# Side chains at the interface of a sigma70 minibinder

The target was the bacterial RNA polymerase sigma70 factor: MDTQKEQFVSVIERNKGIIYKIANSFNRDEEDRKDLVQEIIFQLWRSFPGYDNKSKFTTWMYRVALNVAITSYRKERKKTALISPISENVIEFIEDDVPIDNEANLKLLQQFINELKELDRALMLLYLEEKTQKEMAEILGLSETNIGTKVNRIKEKLKQRFLRISNN

The starting minibinder was: PSDLERFQRLLAFFERLHEAAKRRYRRLVESGEASEEELAKVADVIRHARLLAKFLRDIVRDMQ

Computed backbone of the complex, before any changes:
């Protein structure tokens, strides 16, 4: 049995939460999510011999996995389902413990996030994973200035989304 | 309600969520009965609520 294969399996098992978080953020359909997970694992395996330790392994995993997810998302035109980088743990917690007295605005926020294009969706996912702008830049292959500008643009888009509702 | 008021209500909601999640985490730790999985789920809620509140707080501040 190949030592590289054993090493890969061990590292994937320790870090598979990253793979599922990304898949859940880009696909709603359970079968499509399973397919995306398998494709991510396959691409991680193919790329594993080339991992060069210049970045943290988890940074490299995010990079490979997000590239796969973004590419898959671009090909898929079924975007009516609610897909969110917000964890299911948050939704379950809200249903159990915290009164929702602003359900319409919460739904609007969730809908806004669902409407984000693939790069902005990846930015929100990384933000919610507590990545710094430097880490986001490294993962996405952008400058830190570009990350900051794009995050500010997402905030402006959200403000405009609420304004549209107010005018109707 | 105004757009500012809508964002203020969302911010307040995630601030309450954050505090509620922290309270539950403390209770689970103090009980000694919680699994690592249960603690990890609540820690995830704490982090998301904090970061969403921060995101919204920046928006509210810019609107004032």
């Amino acid at each position: 049995m190949d030592t590289q294969k054993e090493q890969f399996v061990s590292v994937i098992e320790r870090n598979k939460g990253i793979i599922y978080k990304i898949a859940n953020s880009f696909n709603r359909d359970e079968e499509d999510r399973k397919d995306l997970v398998q494709e991510i694992i396959f691409q991680l395996w193919r790329s594993f011999p080339g991992y060069d330790n210049k970045s943290k392994f988890t940074t490299w995993m995010y990079r490979v996995a997000l590239n796969v997810a973004i590419t898959s998302y671009r090909k898929e035109r079924k975007k009516t389902a609610l897909i969110s980088p917000i964890s299911e743990n948050v939704i379950e917690f809200i249903e159990d413990d915290v009164p929702i007295d602003n359900e319409a605005n919460l739904k609007l926020l969730q809908q806004f996030i669902n409407e984000l294009k693939e790069l902005d969706r990846a930015l929100m996912l990384l933000y919610l994973e507590e990545k710094t702008q430097k880490e986001m830049a490294e993962i996405l292959g952008l400058s830190e200035t570009n990350i900051g500008t794009k995050v500010n643009r997402i905030k402006e888009k959200l403000k405009q989304r609420f304004l549209r509702i107010s005018n109707n | 309600p105004s757009d500012l008021e809508r964002f203020q209500r969302l911010l307040a909601f995630f601030e309450r969520l954050h505090e509620a999640a922290k309270r539950r985490y403390r209770r689970l730790v103090e009980s000694g009965e919680a699994s690592e999985e249960e603690l990890a789920k609540v820690a995830d809620v704490i982090r998301h609520a904090r970061l969403l509140a921060k995101f919204l707080r920046d928006i509210v501040r810019d609107m004032q």

All structures and binding effects described here were computed, and none was measured.

## Helix 1 and its neighbors on the target

The first design made the edit A20K in the binder's first helix, where alanine rested against target F93. Predicted affinity improved. The lysine still touched F93, while binder F13 traded target V98 for P99 and binder H48 gained a hydrogen bond to the backbone of target L128. Salt bridges from binder R16 and R24 disappeared, so the contacts offered no clear explanation for the gain. A20K was carried forward.

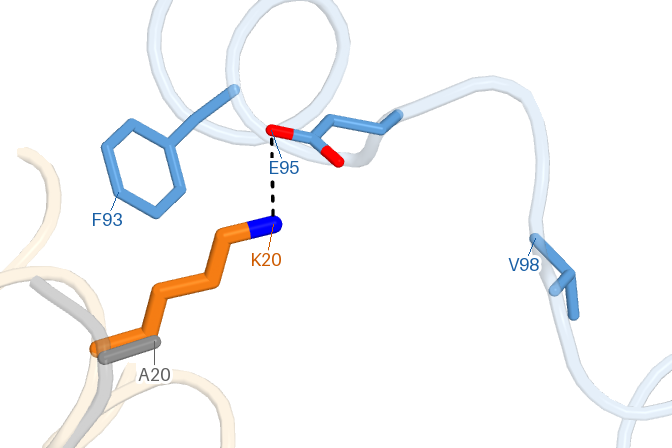
A20K beside target F93, E95 and V98, with the old side chain in gray, the new one in orange and target residues in blue. Each close-up shows one of several predicted models, with close polar atoms joined by dashes; only those that persist from model to model count as bonds in the text.

F14E replaced a helix 1 phenylalanine that lay against target L106 and L109. Under this edit, modelled affinity fell far below that of the best design so far. The glutamate reached only L106, and the binder shifted on the target. Putting a charge against leucines probably carried the cost of shedding water with no polar partner in return. F14 stayed.

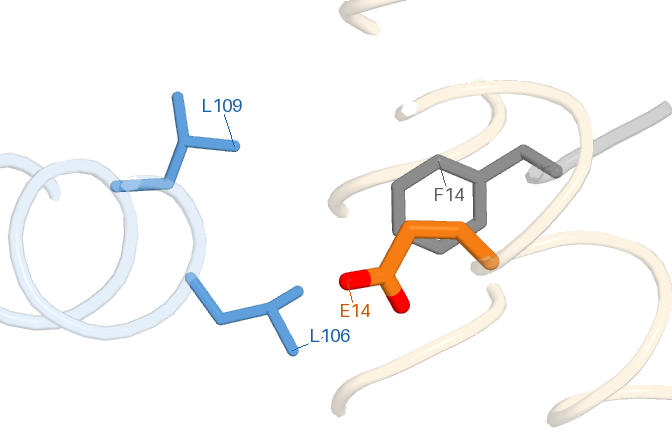
F14E with target L106 and L109.

D3A changed an aspartate near the start of helix 1 that touched target L163 and hydrogen-bonded to S166. Set against the best design so far, the variant was predicted to bind tighter. Alanine touched target F162 as well as L163, and its backbone supplied a hydrogen bond to S166. A small nonpolar group likely suited this greasy patch better than a carboxylate did. D3A joined A20K.

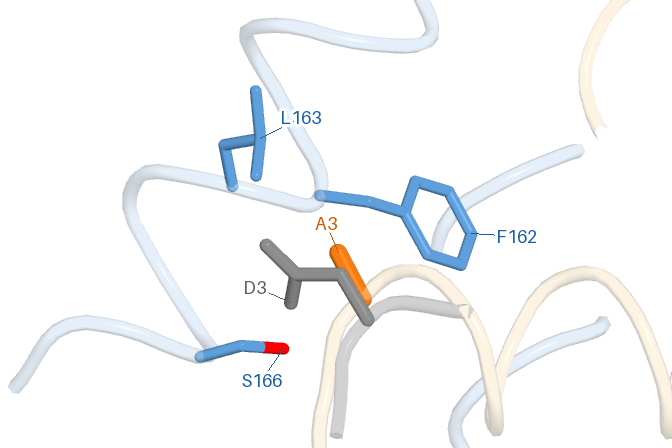
D3A with target F162, L163 and S166.

F13Q exchanged a ring that contacted target I94, P99 and L106 for an amide. The variant's affinity was estimated to be close to that of the best design so far. Glutamine held on to I94, lost the other contacts and hydrogen-bonded to the backbone of target D97. That bond, with a new salt bridge from binder R9 to target D101, may have offset the lost packing. The edit was not kept.

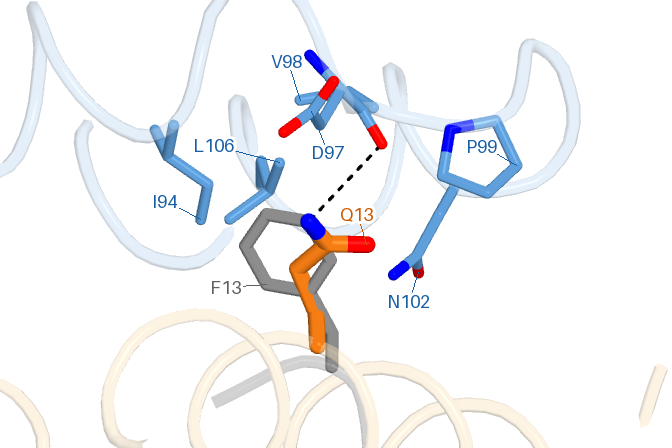
F13Q among target residues including I94, D97, P99 and L106.

L10Y altered a helix 1 leucine that sat among target N105, L106 and F162. Here is what it did to the binder: it sharply lowered predicted affinity. Tyrosine stayed against N105 and F162 and even hydrogen-bonded to the N105 backbone, but it met target L109 in place of L106. Nearby, binder R6, R9 and F13 lost contacts, suggesting that the larger, polar-tipped ring fitted poorly and disturbed its neighbors. L10 remained.

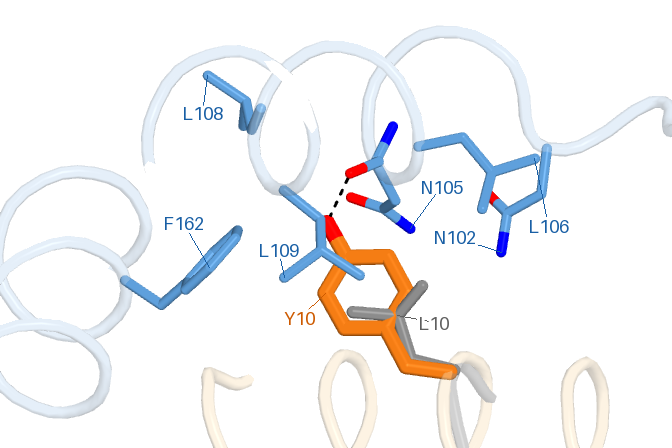
L10Y among target residues including N105, L106, L109 and F162.

## Both helices, from target N89 to S166

R24M/K41M edited both helices, replacing an arginine that touched target F93 and a helix 2 lysine that touched target N89. Predicted affinity was essentially unaltered. Binder M24 only grazed F93, while M41 kept the contact with N89. Neither original residue had a salt bridge to the target in the best design so far, which may be why losing both charges mattered little. The pair was set aside.

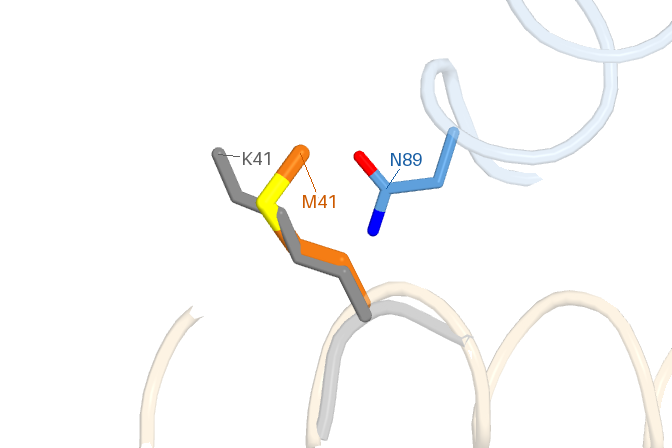
The K41M edit with target N89.

L10N returned to the leucine lying against target N105, L106 and F162. With this edit, computed affinity moved steeply downward. Asparagine retained only F162, the binder shifted, and binder A3 lost its hold on target F162, L163 and S166. Taken with L10Y, this suggested that the site favored both leucine's shape and its nonpolar surface, since a bulky ring and a small amide each fared badly. Leucine stayed.

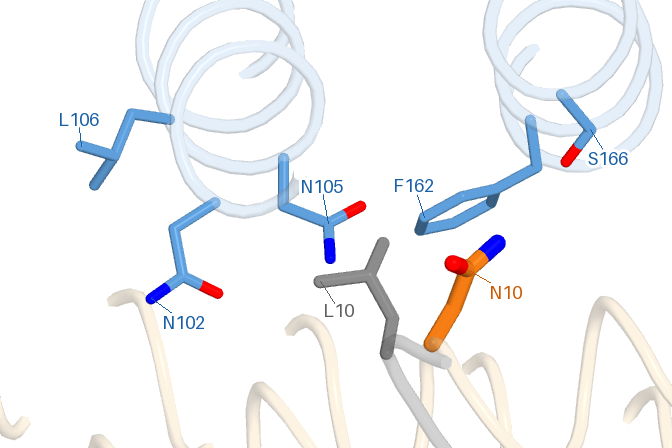
L10N with target N102, N105, L106, F162 and S166.

D44G removed a helix 2 side chain that hydrogen-bonded to target S87 and N89 and sat near the like charge of E129. In the prediction, the variant and the best design so far bound about equally. Glycine made no lasting contact with the target. The hydrogen bonds may have been worth little, or relief from charge repulsion may have balanced their loss. D44 was retained.

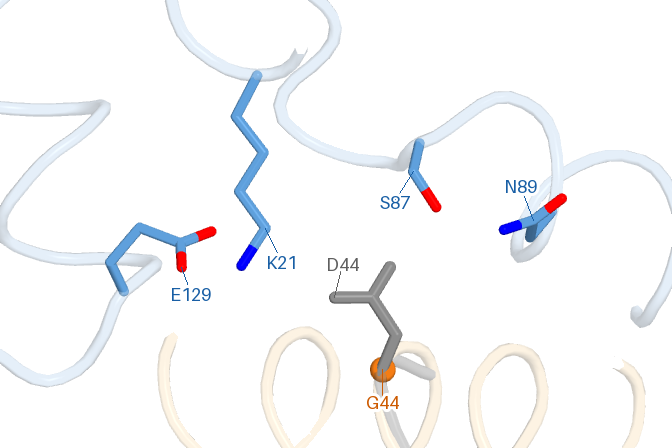
D44G with target K21, S87, N89 and E129.

P1Q changed the binder's first residue, whose backbone hydrogen-bonded to target S166. Estimated affinity came out near that of the best design so far. Glutamine merely brushed target N105 and S166, and binder R9 gained a salt bridge to target D101. Chain ends are often mobile, which could explain the indifference. The edit was dropped.

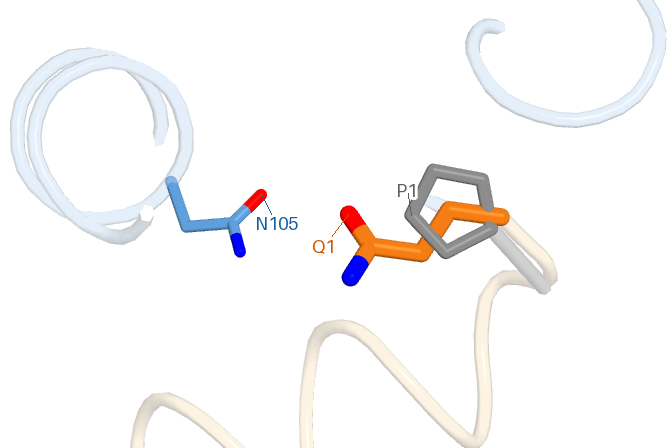
P1Q with target N105.

R9Q replaced a helix 1 arginine that used its backbone to hydrogen-bond to target N102. The edit left modelled affinity about where it was. Glutamine bonded to target N105 instead, apparently an even exchange of polar contacts. R9 stayed.

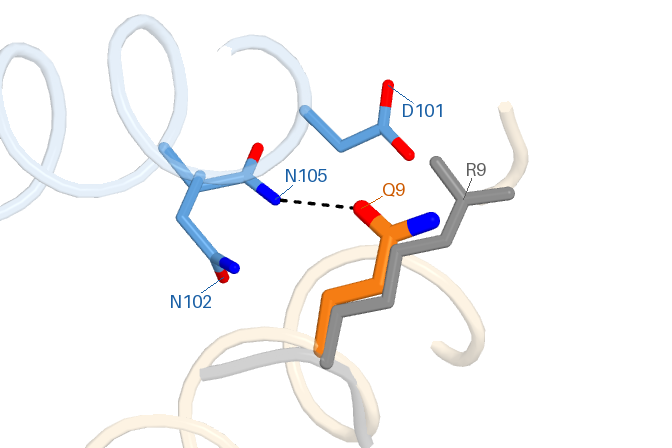
R9Q with target D101, N102 and N105.

K20R revisited the lysine introduced earlier, which by now both touched target F93 and formed a salt bridge with D97. Predicted affinity remained in the same class. Arginine kept the F93 contact without the salt bridge. Since lysine had also outranked alanine without that bridge, a long, basic side chain beside F93 may have mattered more than a particular charge pair. K20 was kept.

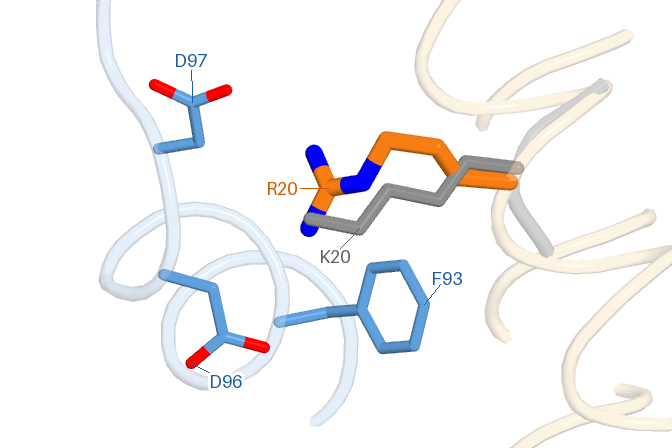
K20R with target F93, D96 and D97.

## Helix 2 along target Y127 and K159

D62T edited an aspartate near the end of helix 2 that formed a salt bridge with target K159 and lay close to negatively charged E156. Under this edit, expected affinity hardly moved. Threonine hydrogen-bonded to K159. Removing the charge gave up an attraction and a repulsion together, and these plausibly cancelled. The edit was not adopted.

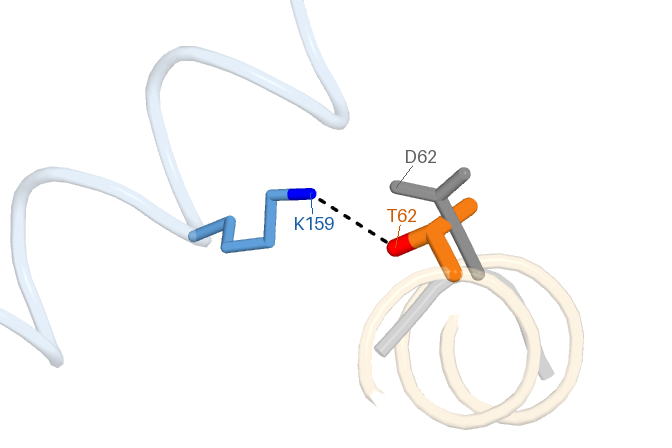
D62T with target K159.

F55L changed a helix 2 phenylalanine whose ring lay against target M124, Y127, I154 and K155, and whose backbone hydrogen-bonded to Y127. Compared with the best design so far, the variant was predicted to bind about the same. Leucine lost M124 and I154 but preserved the contacts with Y127 and K155, so it seemed to cover enough of this surface. F55 stayed in place.

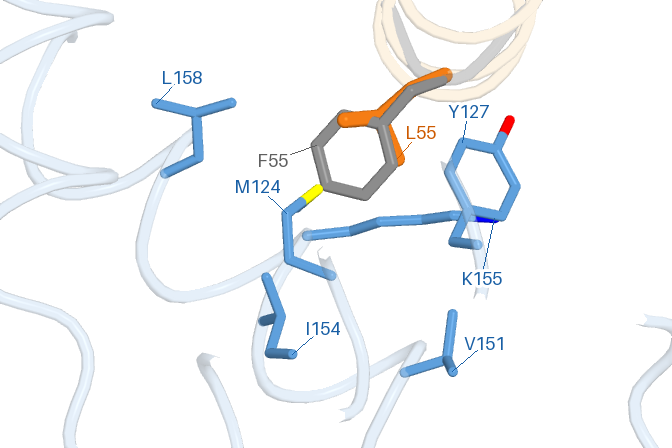
F55L among target residues including M124, Y127, I154 and K155.

F55A put alanine in place of the same ring, beside target M124, Y127, I154 and K155. This variant's affinity was estimated to be lower than that of the best design so far. Alanine touched only Y127, and binder R47 and H48 lost contacts with target E129. As leucine had been tolerated, the position probably needed enough nonpolar bulk to reach the hydrocarbon stem of target K155, though not necessarily a ring. F55 was again retained.

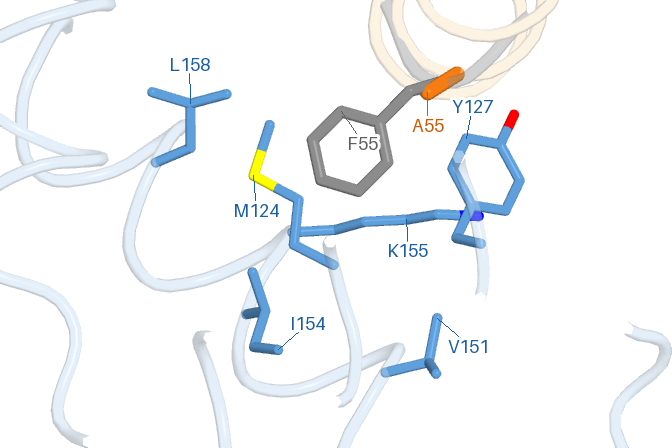
F55A among target residues including M124, Y127, I154 and K155.

D44H went back to the aspartate that bonded to target S87 and N89 near E129. The edit kept computed affinity roughly unchanged. Histidine made only glancing contact with target V90. With glycine and histidine both tolerated, the aspartate appeared to offer little net benefit, although it remained in the design.

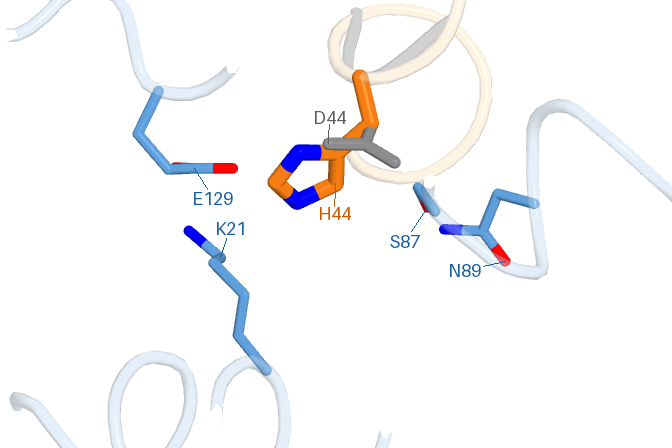
D44H with target K21, S87, N89 and E129.

D62Q placed an amide where aspartate paired with target K159 near E156. Predicted affinity showed no clear change. Like threonine, glutamine hydrogen-bonded to K159, supporting the idea that a neutral polar group served as well as an acid between these opposite charges. D62 stayed.

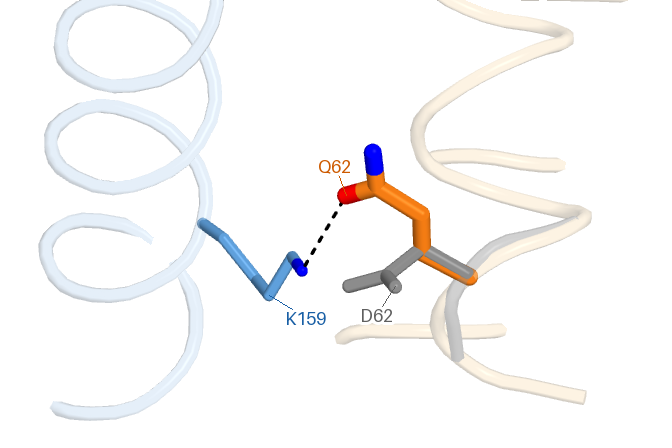
D62Q with target K159.

## The target's F93 loop and L128 patch

L17R/L51A replaced a leucine in each helix. Binder L17 touched target F93 and I94, while binder L51 touched target Y127, L128 and E130. Under the pair, predicted affinity moved above that of the best design so far, and both edits were kept.

Binder R17 stayed against target F93, hydrogen-bonded to the V90 backbone and formed a salt bridge with D96. Binder A51 still met target Y127 and L128. Contacts around the loop also rearranged: binder F13 exchanged target I94 for I91, binder F14 gained target V90 and I91, and binder K20 lost its bridge to target D97. Arginine's long stem and charged tip may have suited a loop that is both aromatic and acidic, but neither edit was tried alone, so the gain could be credited only to the pair.

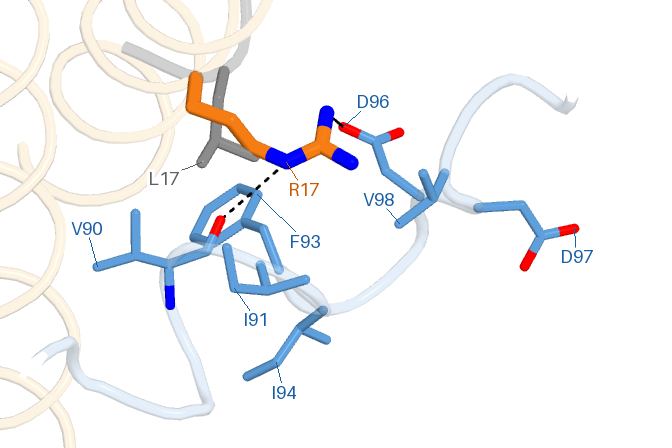
The L17R edit among target residues including V90, I91, F93 and D96.

## What sigma70 wants from a binder

The best design overall carried D3A/L17R/A20K/L51A and ranked far above the start in predicted binding. Its sequence was: PSALERFQRLLAFFERRHEKAKRRYRRLVESGEASEEELAKVADVIRHARALAKFLRDIVRDMQ

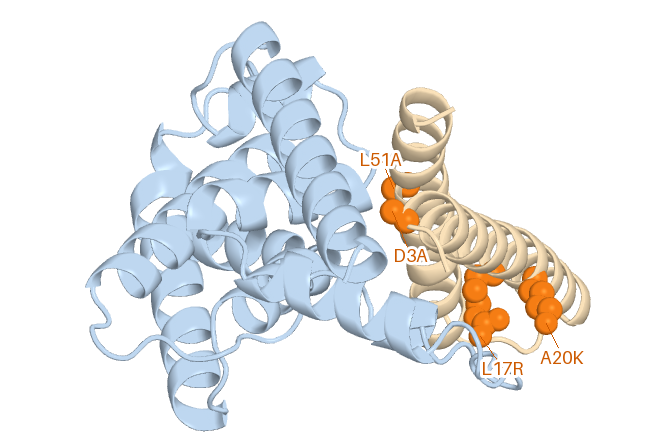
The final complex, with the target in pale blue, the binder in pale orange and the side chains that differ from the start as orange spheres.

The predictions favored nonpolar anchors on both binder helices: leucine at position 10 against target L106 and F162, phenylalanine at 14 against target L106 and L109, and phenylalanine or leucine at 55 against target Y127 and K155. The edits to avoid were tyrosine or asparagine at 10 and glutamate at 14, each with a large predicted cost, followed by alanine at 55.

Around those anchors, the predictions favored a small nonpolar residue at binder position 3 and a long basic one at 20, beside target F93. They also favored arginine at 17, facing target D96, together with alanine at 51. Binder positions 1, 9, 13, 24, 41, 44 and 62 accepted the replacements tried with little predicted effect. On this evidence, a binder has room to vary many of its polar contacts, provided it keeps well-fitted nonpolar side chains at 10, 14 and 55.